Q: What is the target, and where is the site?

A: It is a pentapeptide repeat protein from Crocosphaera watsonii. The site combines short strands with neighbouring loops. Every structure and binding outcome here is computed rather than measured.

Q: The target sequence is MPTFLHRVNLQKSNLKQSNLQGAWLVDAQLMEANLQETNFNYANLKGANLAGANLTHSRLDSAVLEQVNFCGTIMSNGAISLKGCSVQGIYDFSPNNYRKHYSINRSFD

The starting 76-residue minibinder is MEGVSPEEAIKLIEEGLSKKPKTENDKLFNRIHRRALKLLKKKLKSKSEKSRRRARRILREAAEIVKEYYKKKKKQ

Backbone model:
Amino acid sequence: MPTFLHRVNLQKSNLKQSNLQGAWLVDAQLMEANLQETNFNYANLKGANLAGANLTHSRLDSAVLEQVNFCGTIMSNGAISLKGCSVQGIYDFSPNNYRKHYSINRSFD
Amino acid sequence: MEGVSPEEAIKLIEEGLSKKPKTENDKLFNRIHRRALKLLKKKLKSKSEKSRRRARRILREAAEIVKEYYKKKKKQ
Repeated sequence: MPTFLHRVNLQKSNLKQSNLQGAWLVDAQLMEANLQETNFNYANLKGANLAGANLTHSRLDSAVLEQVNFCGTIMSNGAISLKGCSVQGIYDFSPNNYRKHYSINRSFD
Repeated sequence: MEGVSPEEAIKLIEEGLSKKPKTENDKLFNRIHRRALKLLKKKLKSKSEKSRRRARRILREAAEIVKEYYKKKKKQ
């Protein structure tokens, strides 16, 4: 079972060098997170908000990236993306309005 | 932002971001774009012409985004 982090709020979290291979991160809130060197290979990030996140040296092979917001995100190659900066709702995040619920079906490797 | 120099783009971004944020969304917007601006200023000094050229293009895009974001806020 993949790591289940659906709709998790990880804004400003430090996940540097984490192994999230195959993780289920649909609609996750990762704004301004430190995701340097994180392994997202095969992860499902559909709809995730990565605005302002740092993905430098992360791995994204076969990751699902549909509808991901990359506004101001530092991409894996160090380039800055502005994709999604005009999307309505990117900035409607209210602190703690979503229930934080971590569903982990297996331990992280 | 046709014909806007990098210096003009930076000025426009700084002017937009100097406005007092009214909402948590404004605060997030400002933090994201301030960091992008800091990094883009650094890339303008890159030894790589490709990196400098890309930084200039992204600066103009960011100036447009900041201008439009706060243009909408004037109507509220």

How do they meet?

A: The binder's second and third helices face target strand residues such as Ile74 and Ile80, and loop residues such as Glu32, Leu82 and Tyr91. Each round is compared with the parent, the best design so far.

Q: Round one makes Asn25→Glu and Ala36→Val in helix two. Asn25 hydrogen-bonds to the target's Tyr91, Asp92 and Phe93; Ala36 grazes its Ile80. Is the modelled binder less sticky?

A: Yes, far less in the prediction, with no dependable pose. This round cannot separate the two edits.

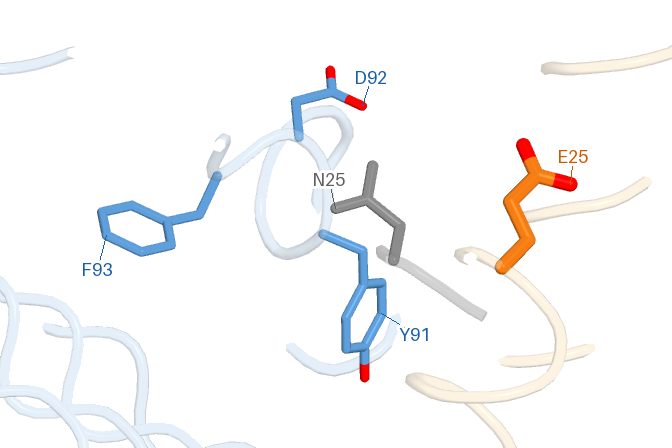
Asn25→Glu overlaid near target Tyr91, Asp92 and Phe93, with the old side chain gray, the new orange and the target blue. Each close-up shows one of several predicted models, with close polar atoms joined by dashes; some don't hold up in repeat predictions, and the text doesn't count them.

Q: Ile32, in helix two, rests against target Ala51, Gly52 and Cys71. Is predicted binding worse or better with Ile32→Met?

A: Much worse, most likely, and the placement becomes uncertain. A compact, branched side chain may suit these small residues better than flexible methionine.

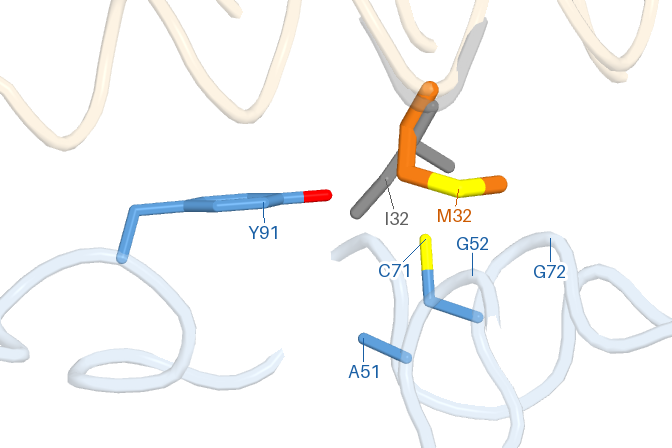
Ile32→Met overlaid near target Ala51, Gly52 and Cys71.

Q: Next, Ile32→Arg comes with Glu61→Tyr, at a helix-three position that brushes target Leu82. True or false: predicted affinity rises.

A: False; predicted affinity drops sharply, and no reliable complex emerges. Burying a charge against an uncharged patch could be costly, though tyrosine may contribute.

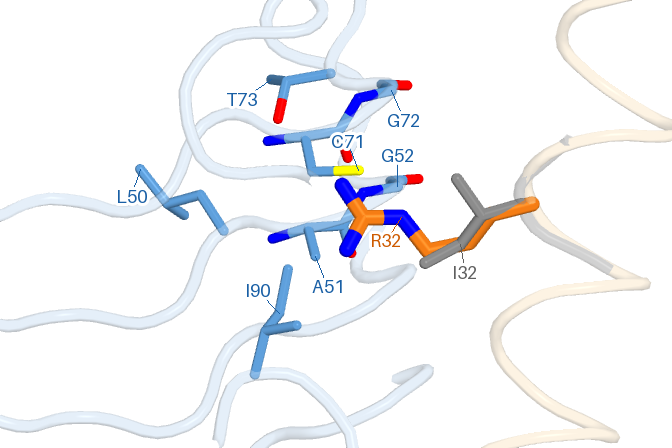
Ile32→Arg overlaid near target Ala51, Gly52 and Cys71.

Q: Leu28, in helix two, contacts target Met31, Glu32 and Tyr91. Does Leu28→Ile make the modelled binder less sticky?

A: Yes, it is predicted to be less sticky. Isoleucine keeps target Met31 and reaches Phe93, but loses Glu32 and Tyr91. Branching nearer the backbone probably changes the fit.

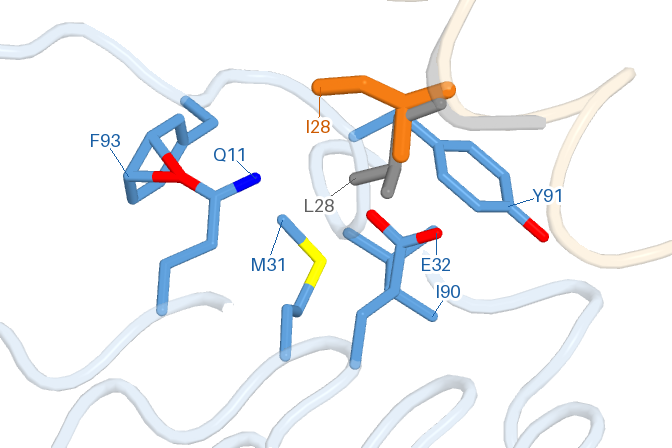
Leu28→Ile beside target Met31, Glu32, Tyr91 and Phe93.

Q: What about Leu28→Trp with Glu61→Val, at those same contacts: worse or better?

A: Far worse, the prediction suggests, with no trustworthy pose. Tryptophan may be too bulky, but valine's part is unresolved.

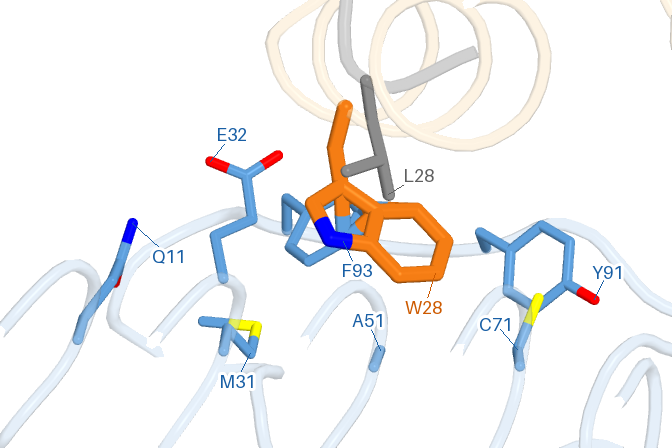
Leu28→Trp near target Met31, Glu32 and Tyr91.

Q: Ile58, in helix three, leans on target Leu82. True or false: Ile58→Leu boosts predicted affinity.

A: True, predicted affinity goes up, and this becomes the parent. Leucine still meets target Leu82, while binder Asn25 loses its bond to the target's Asp92 backbone. The contacts don't explain the gain; leucine may simply suit the helix better.

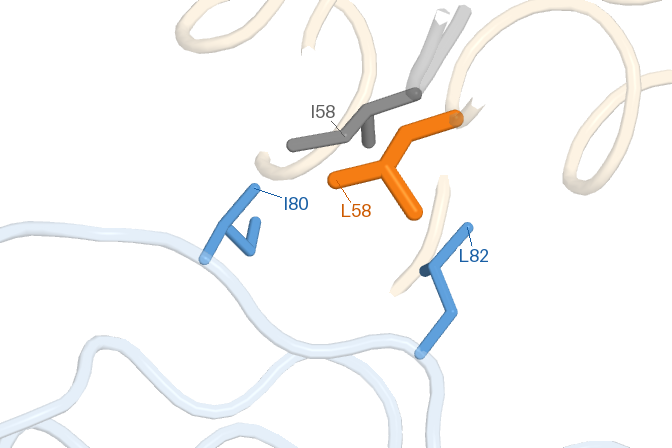
Ile58→Leu beside target Ile80 and Leu82.

Q: Arg54, also in helix three, hydrogen-bonds to the target's Ile80 backbone. Is the modelled binder less sticky with Arg54→Ile?

A: Yes, less sticky in the prediction. Isoleucine loses that bond and only skims target Phe108 and Asp109. The position seems to prefer a long, positively charged side chain.

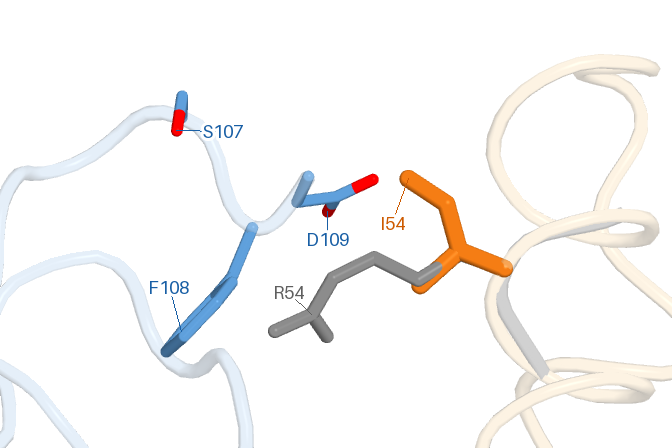
Arg54→Ile near target Ser107, Phe108 and Asp109.

Q: Leu40, in helix two, lies against target Ile80. Does Leu40→Phe worsen or improve predicted binding?

A: It most likely makes it much worse. The ring touches target Ile80 and Leu82, but binder Leu39 loses target Ile74. The added bulk may displace neighbouring packing.

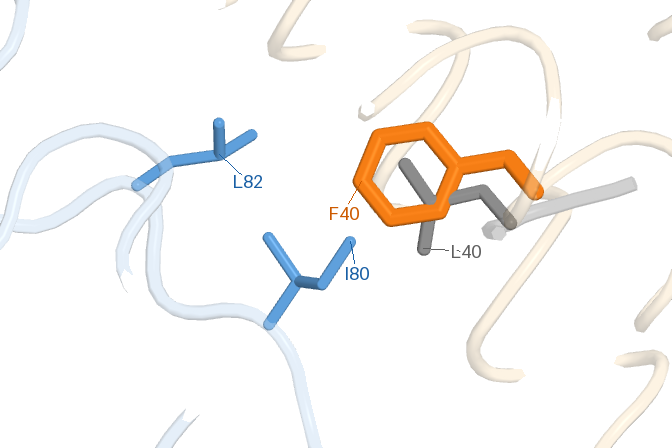
Leu40→Phe beside target Ile80 and Leu82.

Q: Arg31, in helix two, forms a salt bridge with target Glu32, close to the target's like-charged Lys12. True or false: Arg31→Asn raises predicted affinity.

A: False; predicted affinity goes down. Short, neutral asparagine hardly reaches target Glu32. The salt bridge apparently outweighs the nearby repulsion.

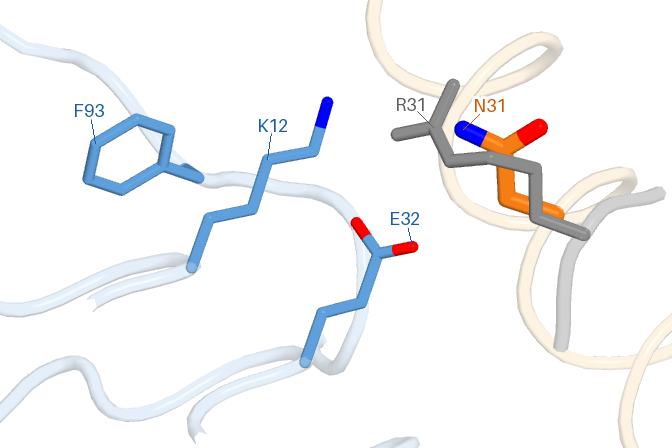
Arg31→Asn near target Lys12 and Glu32.

Q: The parent's Leu58 sits against target Leu82. Does Leu58→Phe leave the modelled binder less sticky?

A: Yes, far less by prediction, with no settled pose. An aromatic ring probably overfills the space.

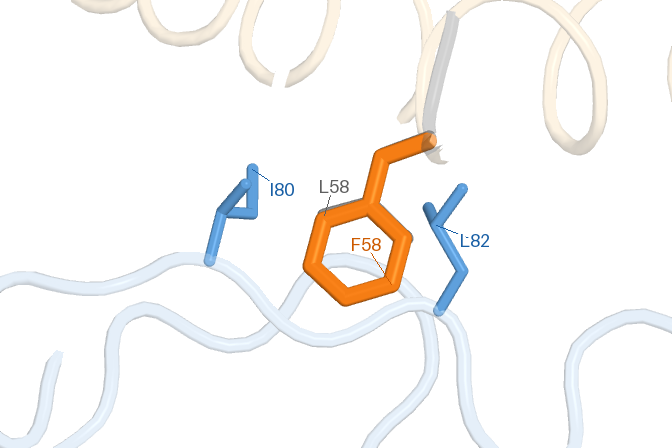
Leu58→Phe overlaid near target Ile80 and Leu82.

Q: Leu28 now contacts target Glu32, Tyr91 and Phe93, and Tyr69, in helix three, also meets that Tyr91. Is predicted binding worse or better with Leu28→Arg and Tyr69→Leu?

A: Much worse, most likely, and the docking is uncertain. Either edit could disrupt the packing around target Tyr91.

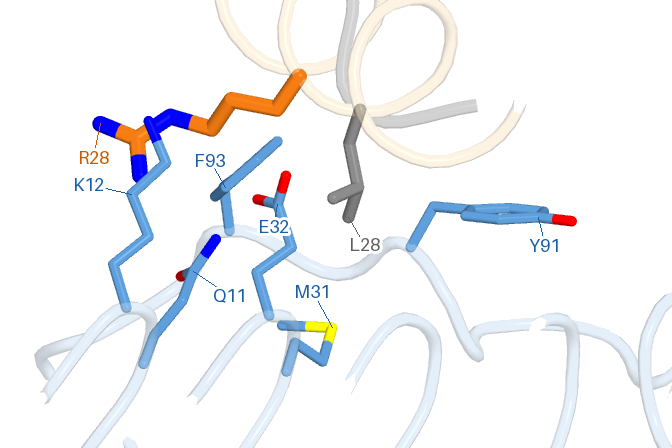
Leu28→Arg overlaid near target Glu32, Tyr91 and Phe93.

Q: Leu28→Met comes with His33→Phe, where the helix-two histidine lightly touches target Cys71, Cys85 and Tyr91. True or false: predicted affinity rises.

A: True, the computed affinity improves, and both edits join Leu58 in the new parent. Methionine contacts target Met31 and Glu32, and phenylalanine nestles against Cys71, Leu82 and Cys85. Binder Ile32 trades target Cys71 for Gly72. A nonpolar ring plausibly suits that hydrophobic patch, but neither edit can take sole credit.

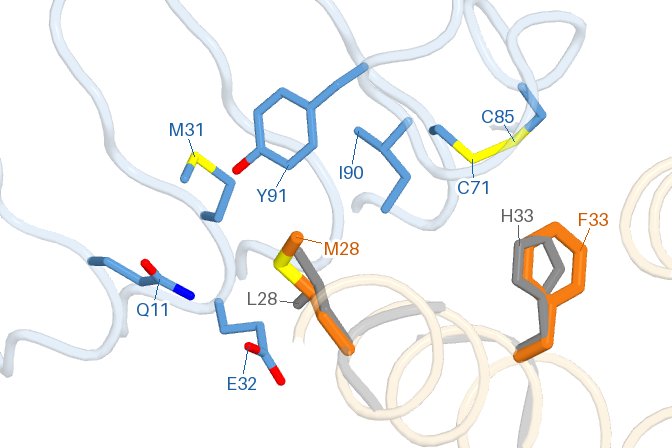
Leu28→Met and His33→Phe with target Met31, Glu32, Cys71 and Cys85.

Q: Asn25 now only grazes target Tyr91, and Arg56, in helix three, has no lasting target contact. Do Asn25→Glu and Arg56→Glu make the modelled binder less sticky?

A: No, it is predicted to be about equally sticky, so the parent stays. Glu25 meets target Phe93, while Glu56 finds no steady partner. Both positions look peripheral here.

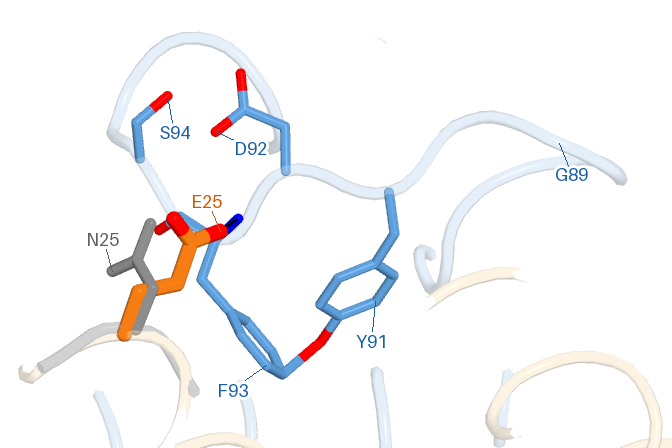
Asn25→Glu near target Tyr91, Asp92 and Phe93.

Q: And Asn25→Glu alone, giving up that light touch: is predicted binding worse or better?

A: Most likely neither. Glutamate again rests on target Phe93. With the asparagine's original hydrogen bonds already gone, there is probably little to lose.

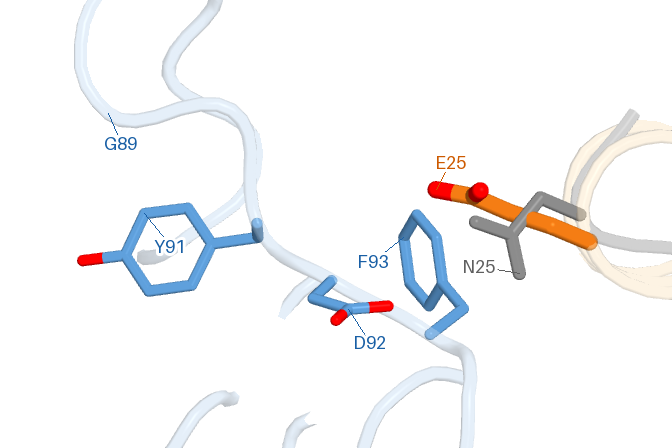
Asn25→Glu alone, near target Tyr91 and Phe93.

Q: Arg54→Lys, at the bond to the target's Ile80 backbone, is paired with Arg56→Glu. True or false: predicted affinity rises.

A: False; predicted affinity stays about level. Lysine loses the bond and just brushes target Ala79, and Glu56 stays unengaged. Since isoleucine fares worse at 54, charge or polarity may matter more than that bond.

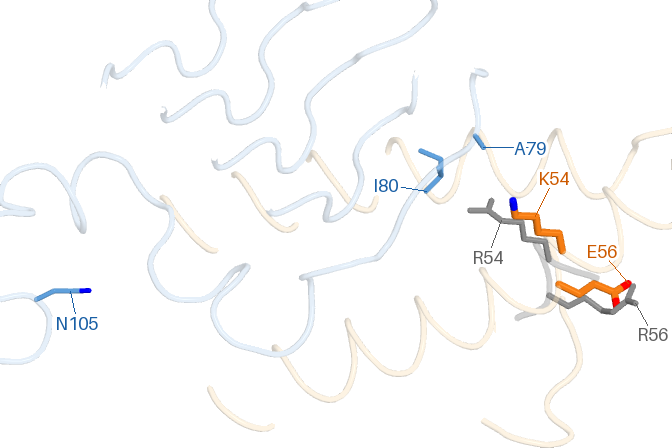
Arg54→Lys and Arg56→Glu, with target Ala79 and Ile80.

Q: Ala36 grazes target Ile80, and Leu58 contacts Leu82. Is the modelled binder less sticky with Ala36→Phe and Leu58→Ala?

A: Yes, far less in the prediction. Phenylalanine presses on target Ile80 and Leu82, while alanine scarcely reaches Leu82. Binder Ile32, Arg35 and Leu39 lose their contacts with target Gly72, Ala53 and Ile74, respectively. Crowding at 36, a gap at 58, or both may be responsible.

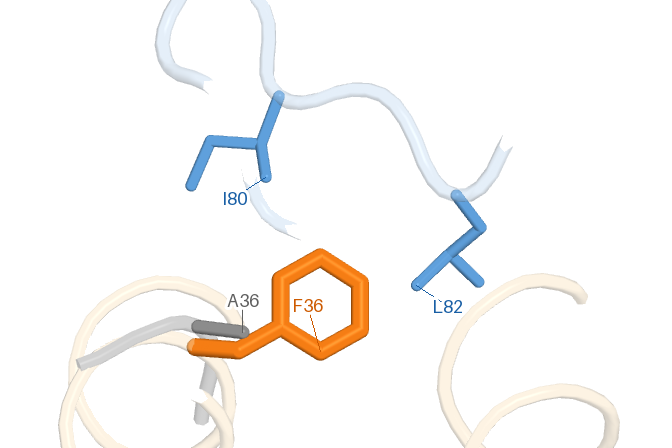
Ala36→Phe beside target Ile80 and Leu82.

Q: Arg31 still pairs with target Glu32, near Lys12. Is predicted binding worse or better with Arg31→Met?

A: Much worse, most likely. Methionine touches both residues but cannot form a salt bridge. Binder Met28 gains target Gln11 and Phe29 gains Tyr91, while binder Ile32, Phe33 and Arg35 lose target Gly72, Leu82 and Ala53, respectively. As with asparagine, the missing charge is the likely cause.

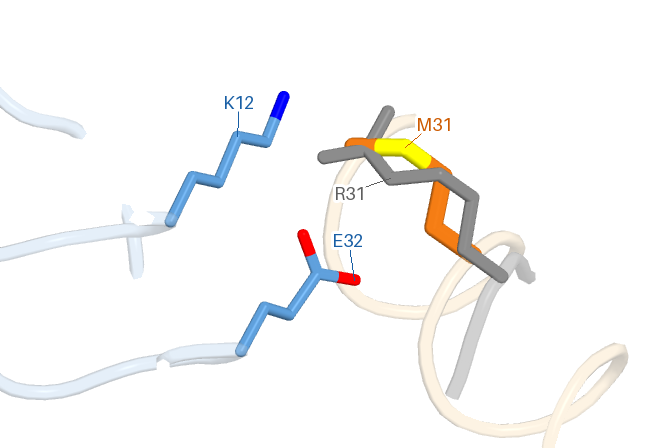
Arg31→Met beside target Lys12 and Glu32.

Q: Ala36→Val comes alone, replacing the faint contact with target Ile80. True or false: it boosts predicted affinity.

A: False; predicted affinity stays roughly level. Valine meets target Gly72, but binder Ile32 loses that residue and Arg35 loses its bond to target Ala53, perhaps an even trade. Both first-round edits are thus tolerated singly on this parent, so their earlier result may reflect the pairing or the older background.

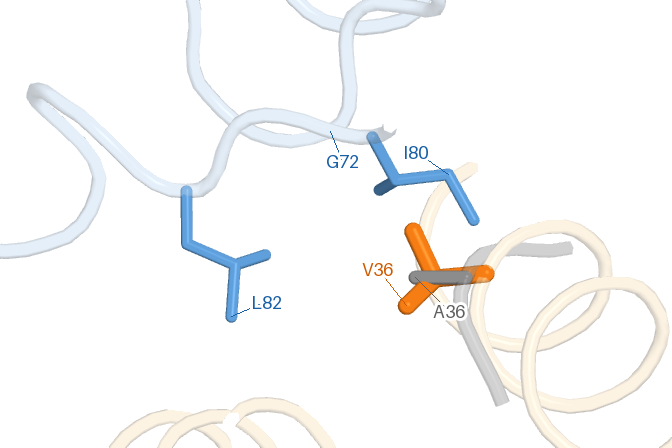
Ala36→Val near target Gly72, Ile80 and Leu82.

Q: Ile32 covers target Ala51, Gly52 and Gly72, with Ala36 still near Ile80. Do Ile32→Val and Ala36→Thr make the modelled binder less sticky?

A: No, about equally sticky in the prediction, and the parent stays. Valine contacts target Glu32 and Gly52; threonine skims Gly72, Ile80 and Leu82. Binder Arg35 again loses its bond to target Ala53. Small, branched side chains appear to fit both positions.

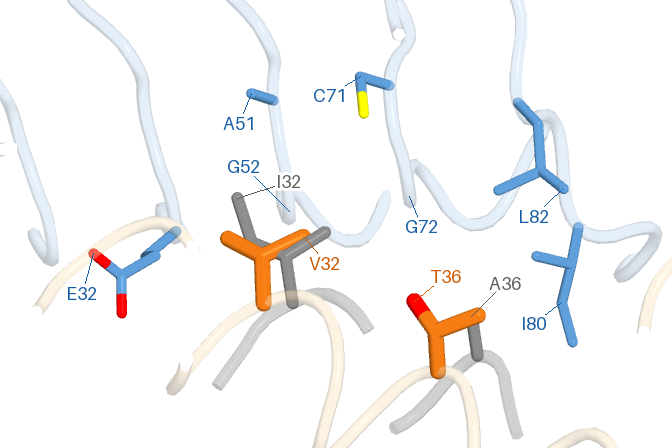
Ile32→Val and Ala36→Thr near target Glu32, Gly52, Gly72 and Ile80.

Q: Which design is best overall?

A: The one carrying Leu28→Met, His33→Phe and Ile58→Leu. It is predicted to bind far better than the start, with a confidently modelled interface.

Its sequence is MEGVSPEEAIKLIEEGLSKKPKTENDKMFNRIFRRALKLLKKKLKSKSEKSRRRARRLLREAAEIVKEYYKKKKKQ

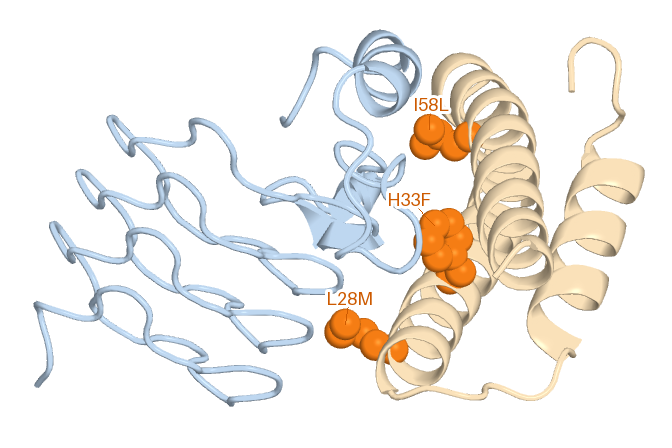
The final complex, target pale blue and binder pale orange, with changed side chains as orange spheres.

Q: What does this target want from a binder?

A: The predictions favor closely fitted hydrophobic side chains: a compact, branched one at binder position 32 over target Gly52, leucine at 58 against target Leu82, and the pairing of Met28 near target Met31 with Phe33 against the target's Cys71 and Cys85. Binder Leu39 covers target Ile74 and Ile80, and Ile65 meets Leu82 and Cys85, though neither is varied.

They also favor binder Arg31 for its salt bridge to target Glu32, and arginine or lysine at 54. Binder Arg35, also unvaried, hydrogen-bonds to the target backbone at Gly52, Ala53 and Gly72. Binder positions 25 and 56 look tolerant in the final design, and 36 accepts small residues.

They disfavor neutralizing binder position 31, isoleucine at 28 or 54, methionine at 32, and phenylalanine at 40 or 58.